# Interface chemistry of a nanobody modelled against a CGNR zinc finger protein

The starting design was a 113-residue nanobody, modelled with all three complementarity-determining regions (CDRs) against a largely helical surface of a CGNR zinc finger domain-containing protein from Micrococcales. All structures and binding outcomes described here came from computation alone; none was measured.

Target sequence: MPFNHDTLVGVHLARDLANLPQDGGWTDRAVEQVLREAFVRGAVVDAATAANLIQLASRLRSVFTATETAARVTSVNELLAESVRTVSIAEHDGLPLHLHFASPDGDLVGRVTAMTAGGLAVFVVEAGGERLGTCARQGCGNVYVDISKNCRRAYCSARCGNLDAVHRYRSRRRH

Starting design: DVQLQASGGGSVQAGGSLRLSCVASQNIFDLYAMGWYRQVPGSQRERVALINVLGTIYAGSVEGRFTISRDNAKNSIYLQMNNLKPEDSAVYYCRAKNNEVYWGQGTQVTVSS

Residues were numbered sequentially along each chain, not by an antibody scheme. In CDR1, Tyr32 lay against the target's Val9 and His12. In CDR2, Leu50, Asn52 and Ile57 gathered around the target's Phe39. From CDR3, Arg95 and Lys97 formed salt bridges with the target's Glu37, while Asn99 and Glu100 reached toward its C-terminal region. Each candidate carried one or two replacements in the binder, and its predicted binding was compared with that of the working design, the best found up to that point.

## 1. Leu54Ile and Glu100Asp

The candidate combining Leu54Ile in CDR2 with Glu100Asp in CDR3 ranked far worse than the starting design. Leu54 had rested on the target's Val9, while Glu100 had met the target's Ser157 and hydrogen-bonded to the backbone of its Ala158. Isoleucine branches closer to the main chain and aspartate has a shorter reach, so either could have disturbed the fit, but the candidate could not be placed reliably on the target.

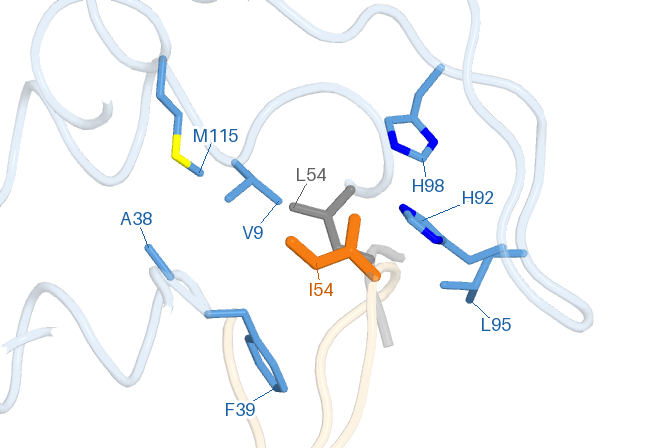
Leu54Ile is shown with the old side chain in gray, the new one in orange, and target residues, including Val9, Phe39 and Leu95, in blue. Dashes in these pictures mark polar contacts in a single prediction; the text follows the consensus of the predictions, so the two can differ.

## 2. Leu54Asn

Leu54Asn, made alone, was strongly disfavored by the calculation. Asparagine is close to leucine in size, but it put a polar amide where a hydrocarbon had covered the target's Val9. No dependable complex emerged, which suggested that this position needed a substantial nonpolar surface.

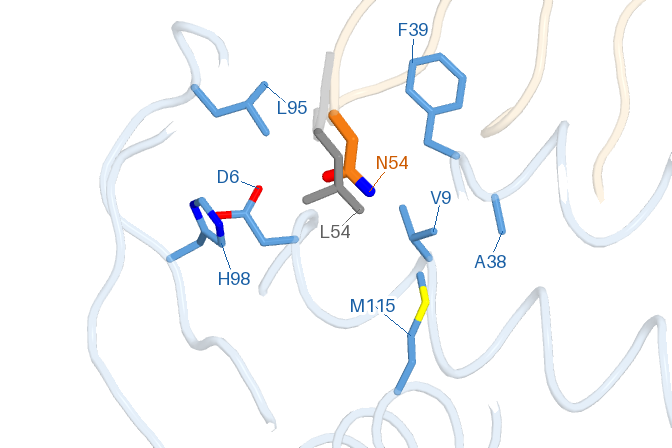
Leu54Asn is shown near the target's Asp6, Val9, Phe39 and Leu95.

## 3. Asn52Lys

With Asn52Lys in CDR2, the nanobody was much less likely to bind, by the model. The compact asparagine had sat against the ring of the target's Phe39, whereas the lysine variant had no clear binding position. A long, charged side chain was probably hard to accommodate there.

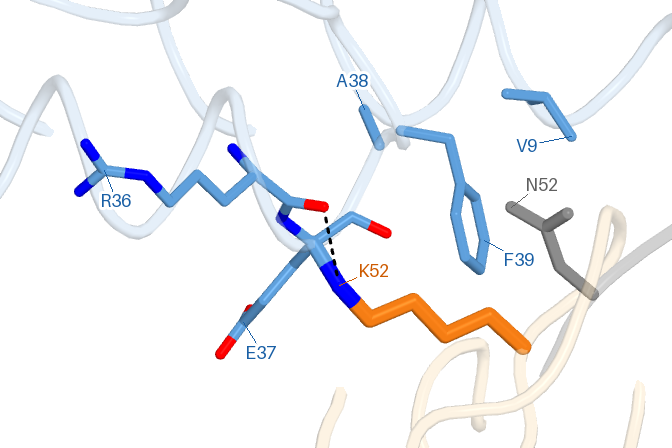
Asn52Lys appears beside the target's Glu37, Ala38 and Phe39.

## 4. Tyr32Asn

The CDR1 replacement Tyr32Asn scored far below the starting design. Tyrosine had both covered the target's Val9 and His12 and hydrogen-bonded to the backbone of its Glu37 and Ala38. Asparagine can form hydrogen bonds but lacks the ring and the reach, which may explain why the predicted complex became uncertain.

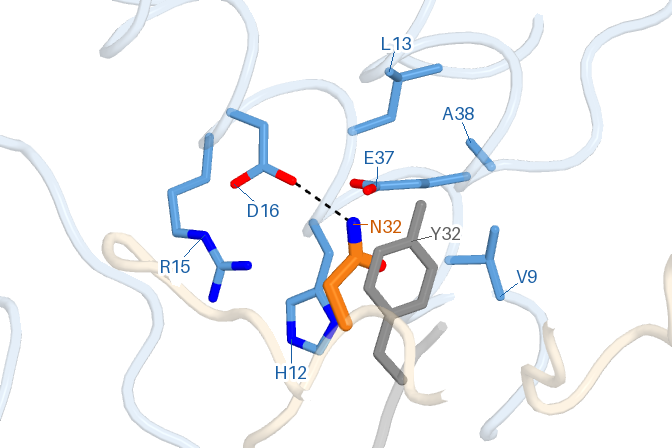
Tyr32Asn is drawn with the target's Val9, His12, Glu37 and Ala38.

## 5. Leu50Ile and Leu54Met

Pairing Leu50Ile with Leu54Met, both in CDR2, gave a much worse ranking. Leu50 had lain against the target's Glu37 and Phe39, and Leu54 against its Val9; the new contacts could not be assigned. Both side chains remained hydrophobic, so shape appeared to matter at one or both sites.

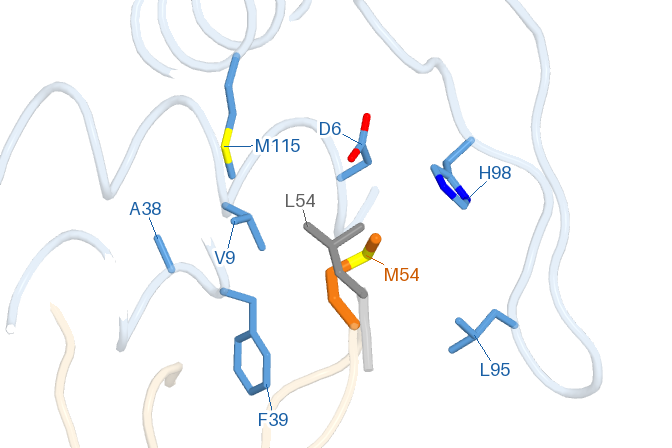
Leu54Met is shown among the target's Val9, Phe39, Leu95 and His98.

## 6. Leu50Val

Leu50Val on its own also ranked far worse, and the model found no convincing arrangement for it. Valine is shorter than leucine and branches at the β-carbon. It may have failed to reach the target's Glu37 and Phe39, leaving a gap in the interface.

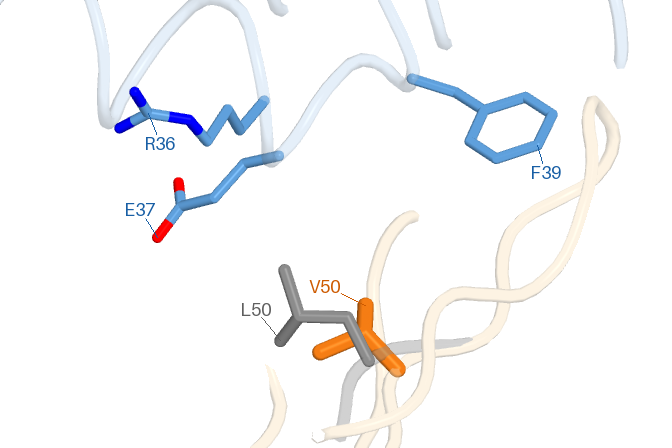
Leu50Val appears with the target's Arg36, Glu37 and Phe39.

## 7. Leu50Gln and Arg95Leu

Leu50Gln together with Arg95Leu in CDR3 was heavily disfavored. The first replacement made a nonpolar neighbor of the target's Phe39 polar, and the second removed a positive charge that had paired with the target's Glu37. Either loss could have been costly, but neither was tested alone, and the candidate's placement was unreliable.

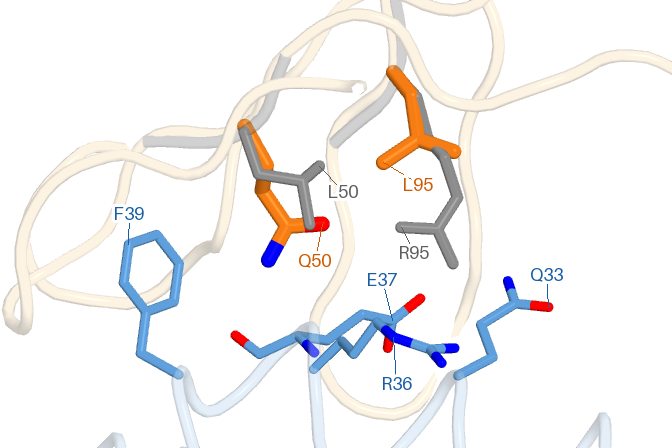
Leu50Gln and Arg95Leu are laid onto the earlier design's pose, near the target's Arg36, Glu37 and Phe39.

## 8. Gly55Val and Lys97Leu

A candidate carrying Gly55Val in CDR2 and Lys97Leu in CDR3 scored far below the working design. Gly55 had only grazed the target's Phe39 and Leu95. Lys97 had formed salt bridges with the target's Asp16 and Glu37, although it lay close to the like charge of the target's Arg15. No trustworthy complex was obtained. Losing the bridges may have outweighed any relief from repulsion, or the branched valine may have strained the loop.

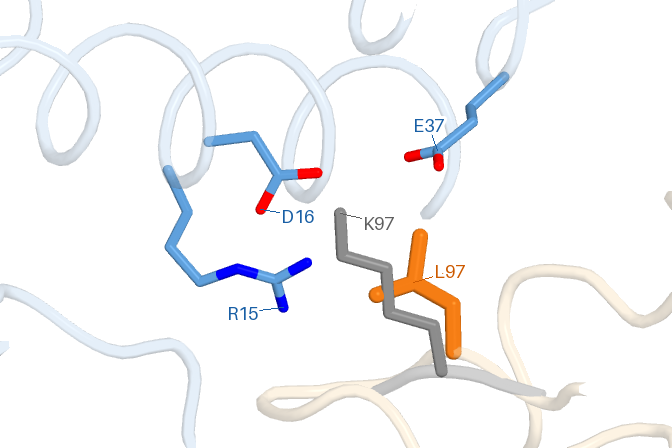
Lys97Leu is overlaid on the earlier design's pose, with the target's Arg15, Asp16 and Glu37.

## 9. Ala33Arg and Asn99Tyr

Introducing Ala33Arg in CDR1 and Asn99Tyr in CDR3 made binding much less likely, by the model, so the starting sequence remained the working design. Ala33 had sat against the target's Glu37. Asn99 had contacted the target's Tyr144 and hydrogen-bonded to its Arg15 and the backbone of its Val145. Although arginine could in principle pair with a nearby glutamate, both replacements added considerable bulk at close contacts. Crowding was a plausible cause, but the new geometry was too uncertain to confirm it.

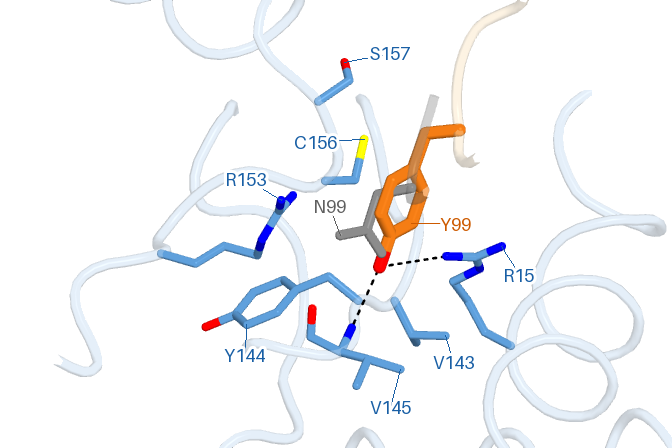
Asn99Tyr is shown with the target's Arg15, Tyr144, Val145 and Arg153.

## 10. Ile57Gln

The CDR2 replacement Ile57Gln ranked better and was carried forward as the working design. Isoleucine had contacted the target's Phe39; glutamine kept that contact and also lay against the target's Arg36. Its longer side chain and polar tip probably suited a site bordered by both an aromatic ring and a charged group. Elsewhere, the binder's Val53 gained contact with the target's Asp6, while the binder's Ala33 lost contact with the target's Glu37.

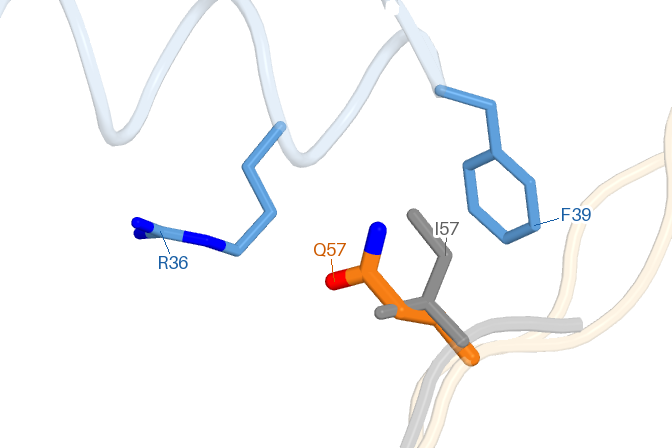
Ile57Gln is drawn beside the target's Arg36 and Phe39.

## 11. Leu54Tyr and Gly55Asp

Adding Leu54Tyr and Gly55Asp produced a candidate that scored far above the Ile57Gln design, and both replacements joined the working design. Where leucine had met the target's Val9, tyrosine lay against its Asp6, Leu95 and His98. Where glycine had only brushed the target's Phe39, aspartate rested against that ring and formed a salt bridge with the target's Arg41.

The broader aromatic surface and the new charge pair were both plausible contributors, and their effects could not be separated. The interface also shifted: the binder's Ala33 regained the target's Glu37, Leu50 and Tyr32 of the binder lost their links to that residue, and the binder's Phe29 lost a backbone hydrogen bond to the target's His5.

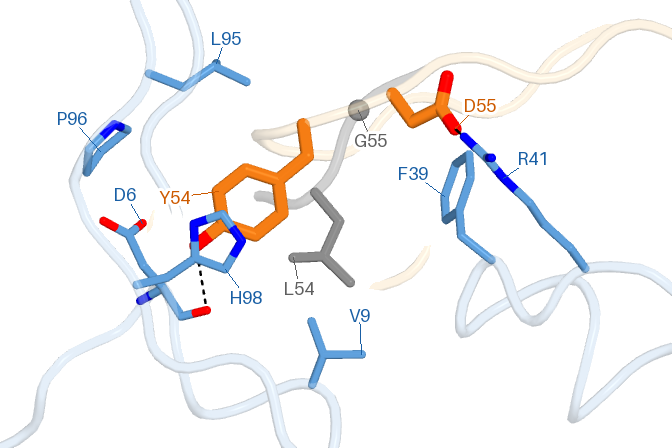
Leu54Tyr and Gly55Asp are shown with the target's Asp6, Phe39, Arg41, Leu95 and His98.

## 12. Phe29Leu

Phe29Leu in CDR1 ranked far worse than the new working design. Phe29 had by then made only glancing contact with the target's His5, yet the leucine variant could not be positioned reliably. The contacts did not explain this result; the ring may have supported the shape of the loop.

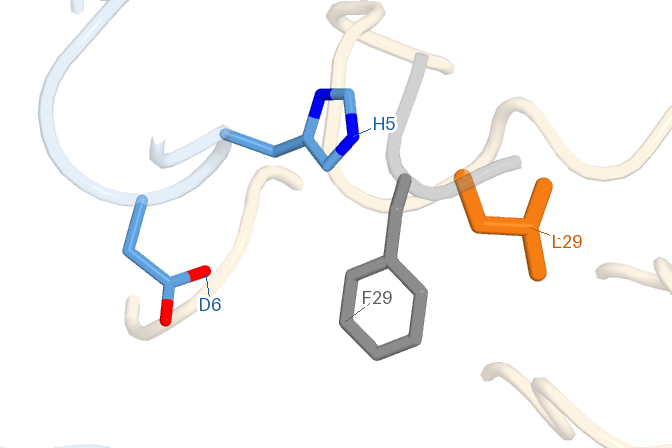
Phe29Leu is laid onto the earlier design's pose, near the target's His5 and Asp6.

## 13. Phe29Met and Asp55Ile

The combination of Phe29Met and Asp55Ile was strongly disfavored by the calculation and yielded no well-defined complex. Isoleucine could not preserve the salt bridge to the target's Arg41, whatever it might offer the target's Phe39. Methionine also removed the binder's aromatic ring at position 29, so the decline could not be assigned to the lost charge alone.

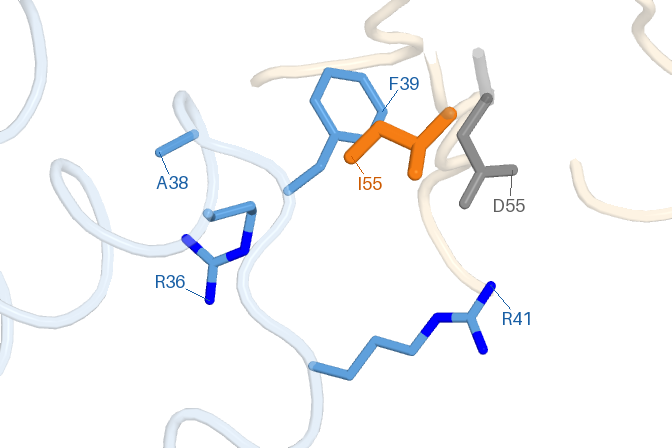
Asp55Ile is superimposed on the earlier design's pose, beside the target's Phe39 and Arg41.

## 14. Tyr32Ser and Asn99Thr

With Tyr32Ser and Asn99Thr, the candidate scored far below the working design. Tyr32 had covered the target's Val9, His12 and Ala38, while Asn99 had engaged its Arg15, Tyr144, Val145 and Arg153. The new contacts were unresolved. Serine and threonine can both form hydrogen bonds, but they probably could not reproduce the surface of the ring or the geometry of the amide.

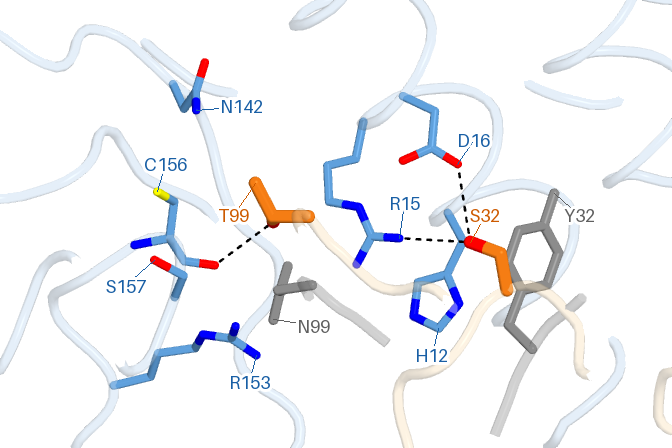
Tyr32Ser and Asn99Thr appear with the target's His12, Arg15, Asp16 and Arg153.

## 15. Phe29Tyr and Asn99Glu

Phe29Tyr with Asn99Glu left the nanobody much less likely to bind, by the model, although its contacts could still be read. Tyr29 only skimmed the target's His5 and Pro96. Glu99 made a backbone hydrogen bond to the target's Arg15 and lay against its Ile147 and Arg153, but lacked asparagine's contact with the target's Tyr144 and hydrogen bond to its Val145. No salt bridge formed in return, despite the nearby arginines.

Elsewhere, the binder's Tyr32 lost its hydrogen bond to the target's Ala38, and the binder's Ala33 and Arg47 drew away from the target's Glu37 and Arg36, respectively. The binder's Leu50 regained the target's Glu37. On balance the interface appeared to have loosened, through either replacement or both.

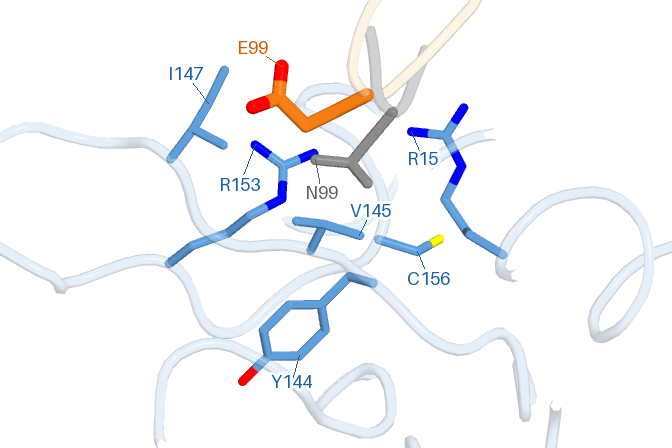
Asn99Glu is shown among the target's Arg15, Tyr144, Val145, Ile147 and Arg153.

## 16. Tyr32Trp and Ile51Phe

Tyr32Trp, accompanied by Ile51Phe in CDR2, ranked far worse and had no settled position on the target. Tryptophan remained aromatic but was bulkier and lacked the hydroxyl of tyrosine, which had hydrogen-bonded to the backbone of the target's Ala38. Ile51 had scarcely reached the target's Phe39, so a ring there may instead have disturbed the nanobody's own packing.

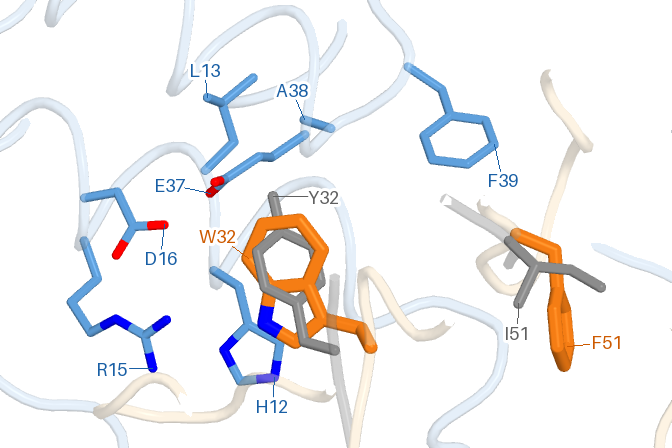
Tyr32Trp and Ile51Phe are drawn with the target's His12, Glu37, Ala38 and Phe39.

## 17. Asn52Met

Asn52Met was disfavored by a wide margin, leaving the working design unchanged. Asparagine had still rested against the target's Phe39, and although methionine often sits well against aromatic rings, no credible complex resulted. Taken with Asn52Lys, this suggested that long side chains fitted poorly here, whether charged or nonpolar.

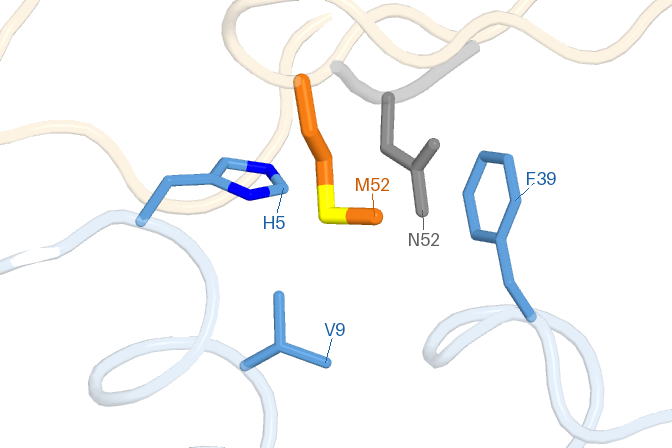
Asn52Met appears near the target's His5, Val9 and Phe39.

## The final design and the target's preferences

The best design overall was candidate 11, which carried Leu54Tyr, Gly55Asp and Ile57Gln. It ranked far better than the starting design, and its interface was predicted with confidence.

Final design: DVQLQASGGGSVQAGGSLRLSCVASQNIFDLYAMGWYRQVPGSQRERVALINVYDTQYAGSVEGRFTISRDNAKNSIYLQMNNLKPEDSAVYYCRAKNNEVYWGQGTQVTVSS

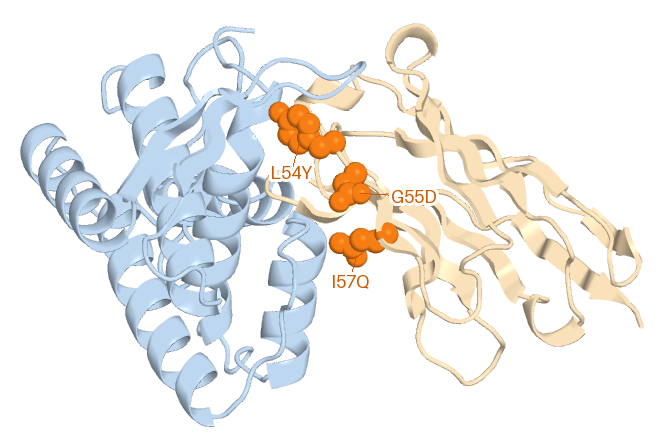
The whole final complex is shown with the target in pale blue, the binder in pale orange, and the side chains introduced by Leu54Tyr, Gly55Asp and Ile57Gln as orange spheres.

The predictions favored a CDR2 that enclosed the target's Phe39 while engaging the arginines beside it. The binder's Leu50 and compact Asn52 lay against the ring, Gln57 hydrogen-bonded to the backbone of the target's Arg36, and Asp55 paired with the target's Arg41. The binder's Tyr54 extended this patch toward the target's Asp6, Leu95 and His98. Only the glutamine was shown to be favorable alone; the tyrosine and aspartate were favored as a pair.

In the other loops, the calculation favored keeping Tyr32 for its ring and hydrogen bond, and Phe29 despite its slight contact. It also supported positive charges at binder positions 95 and 97, facing the target's acidic Asp16 and Glu37, and a short amide at binder position 99 beside the target's Arg15 and Val145. The evidence for these CDR3 residues, as for the binder's Ala33 and Glu100, came only from paired replacements.

The predictions argued against shortening the binder's Leu50, lengthening its Asn52, placing small polar residues at its positions 32 or 54, or giving up salt bridges for hydrophobic side chains. Even conservative exchanges were strongly disfavored, suggesting that this surface, as modelled, required a match in side-chain shape and reach as well as in chemical class.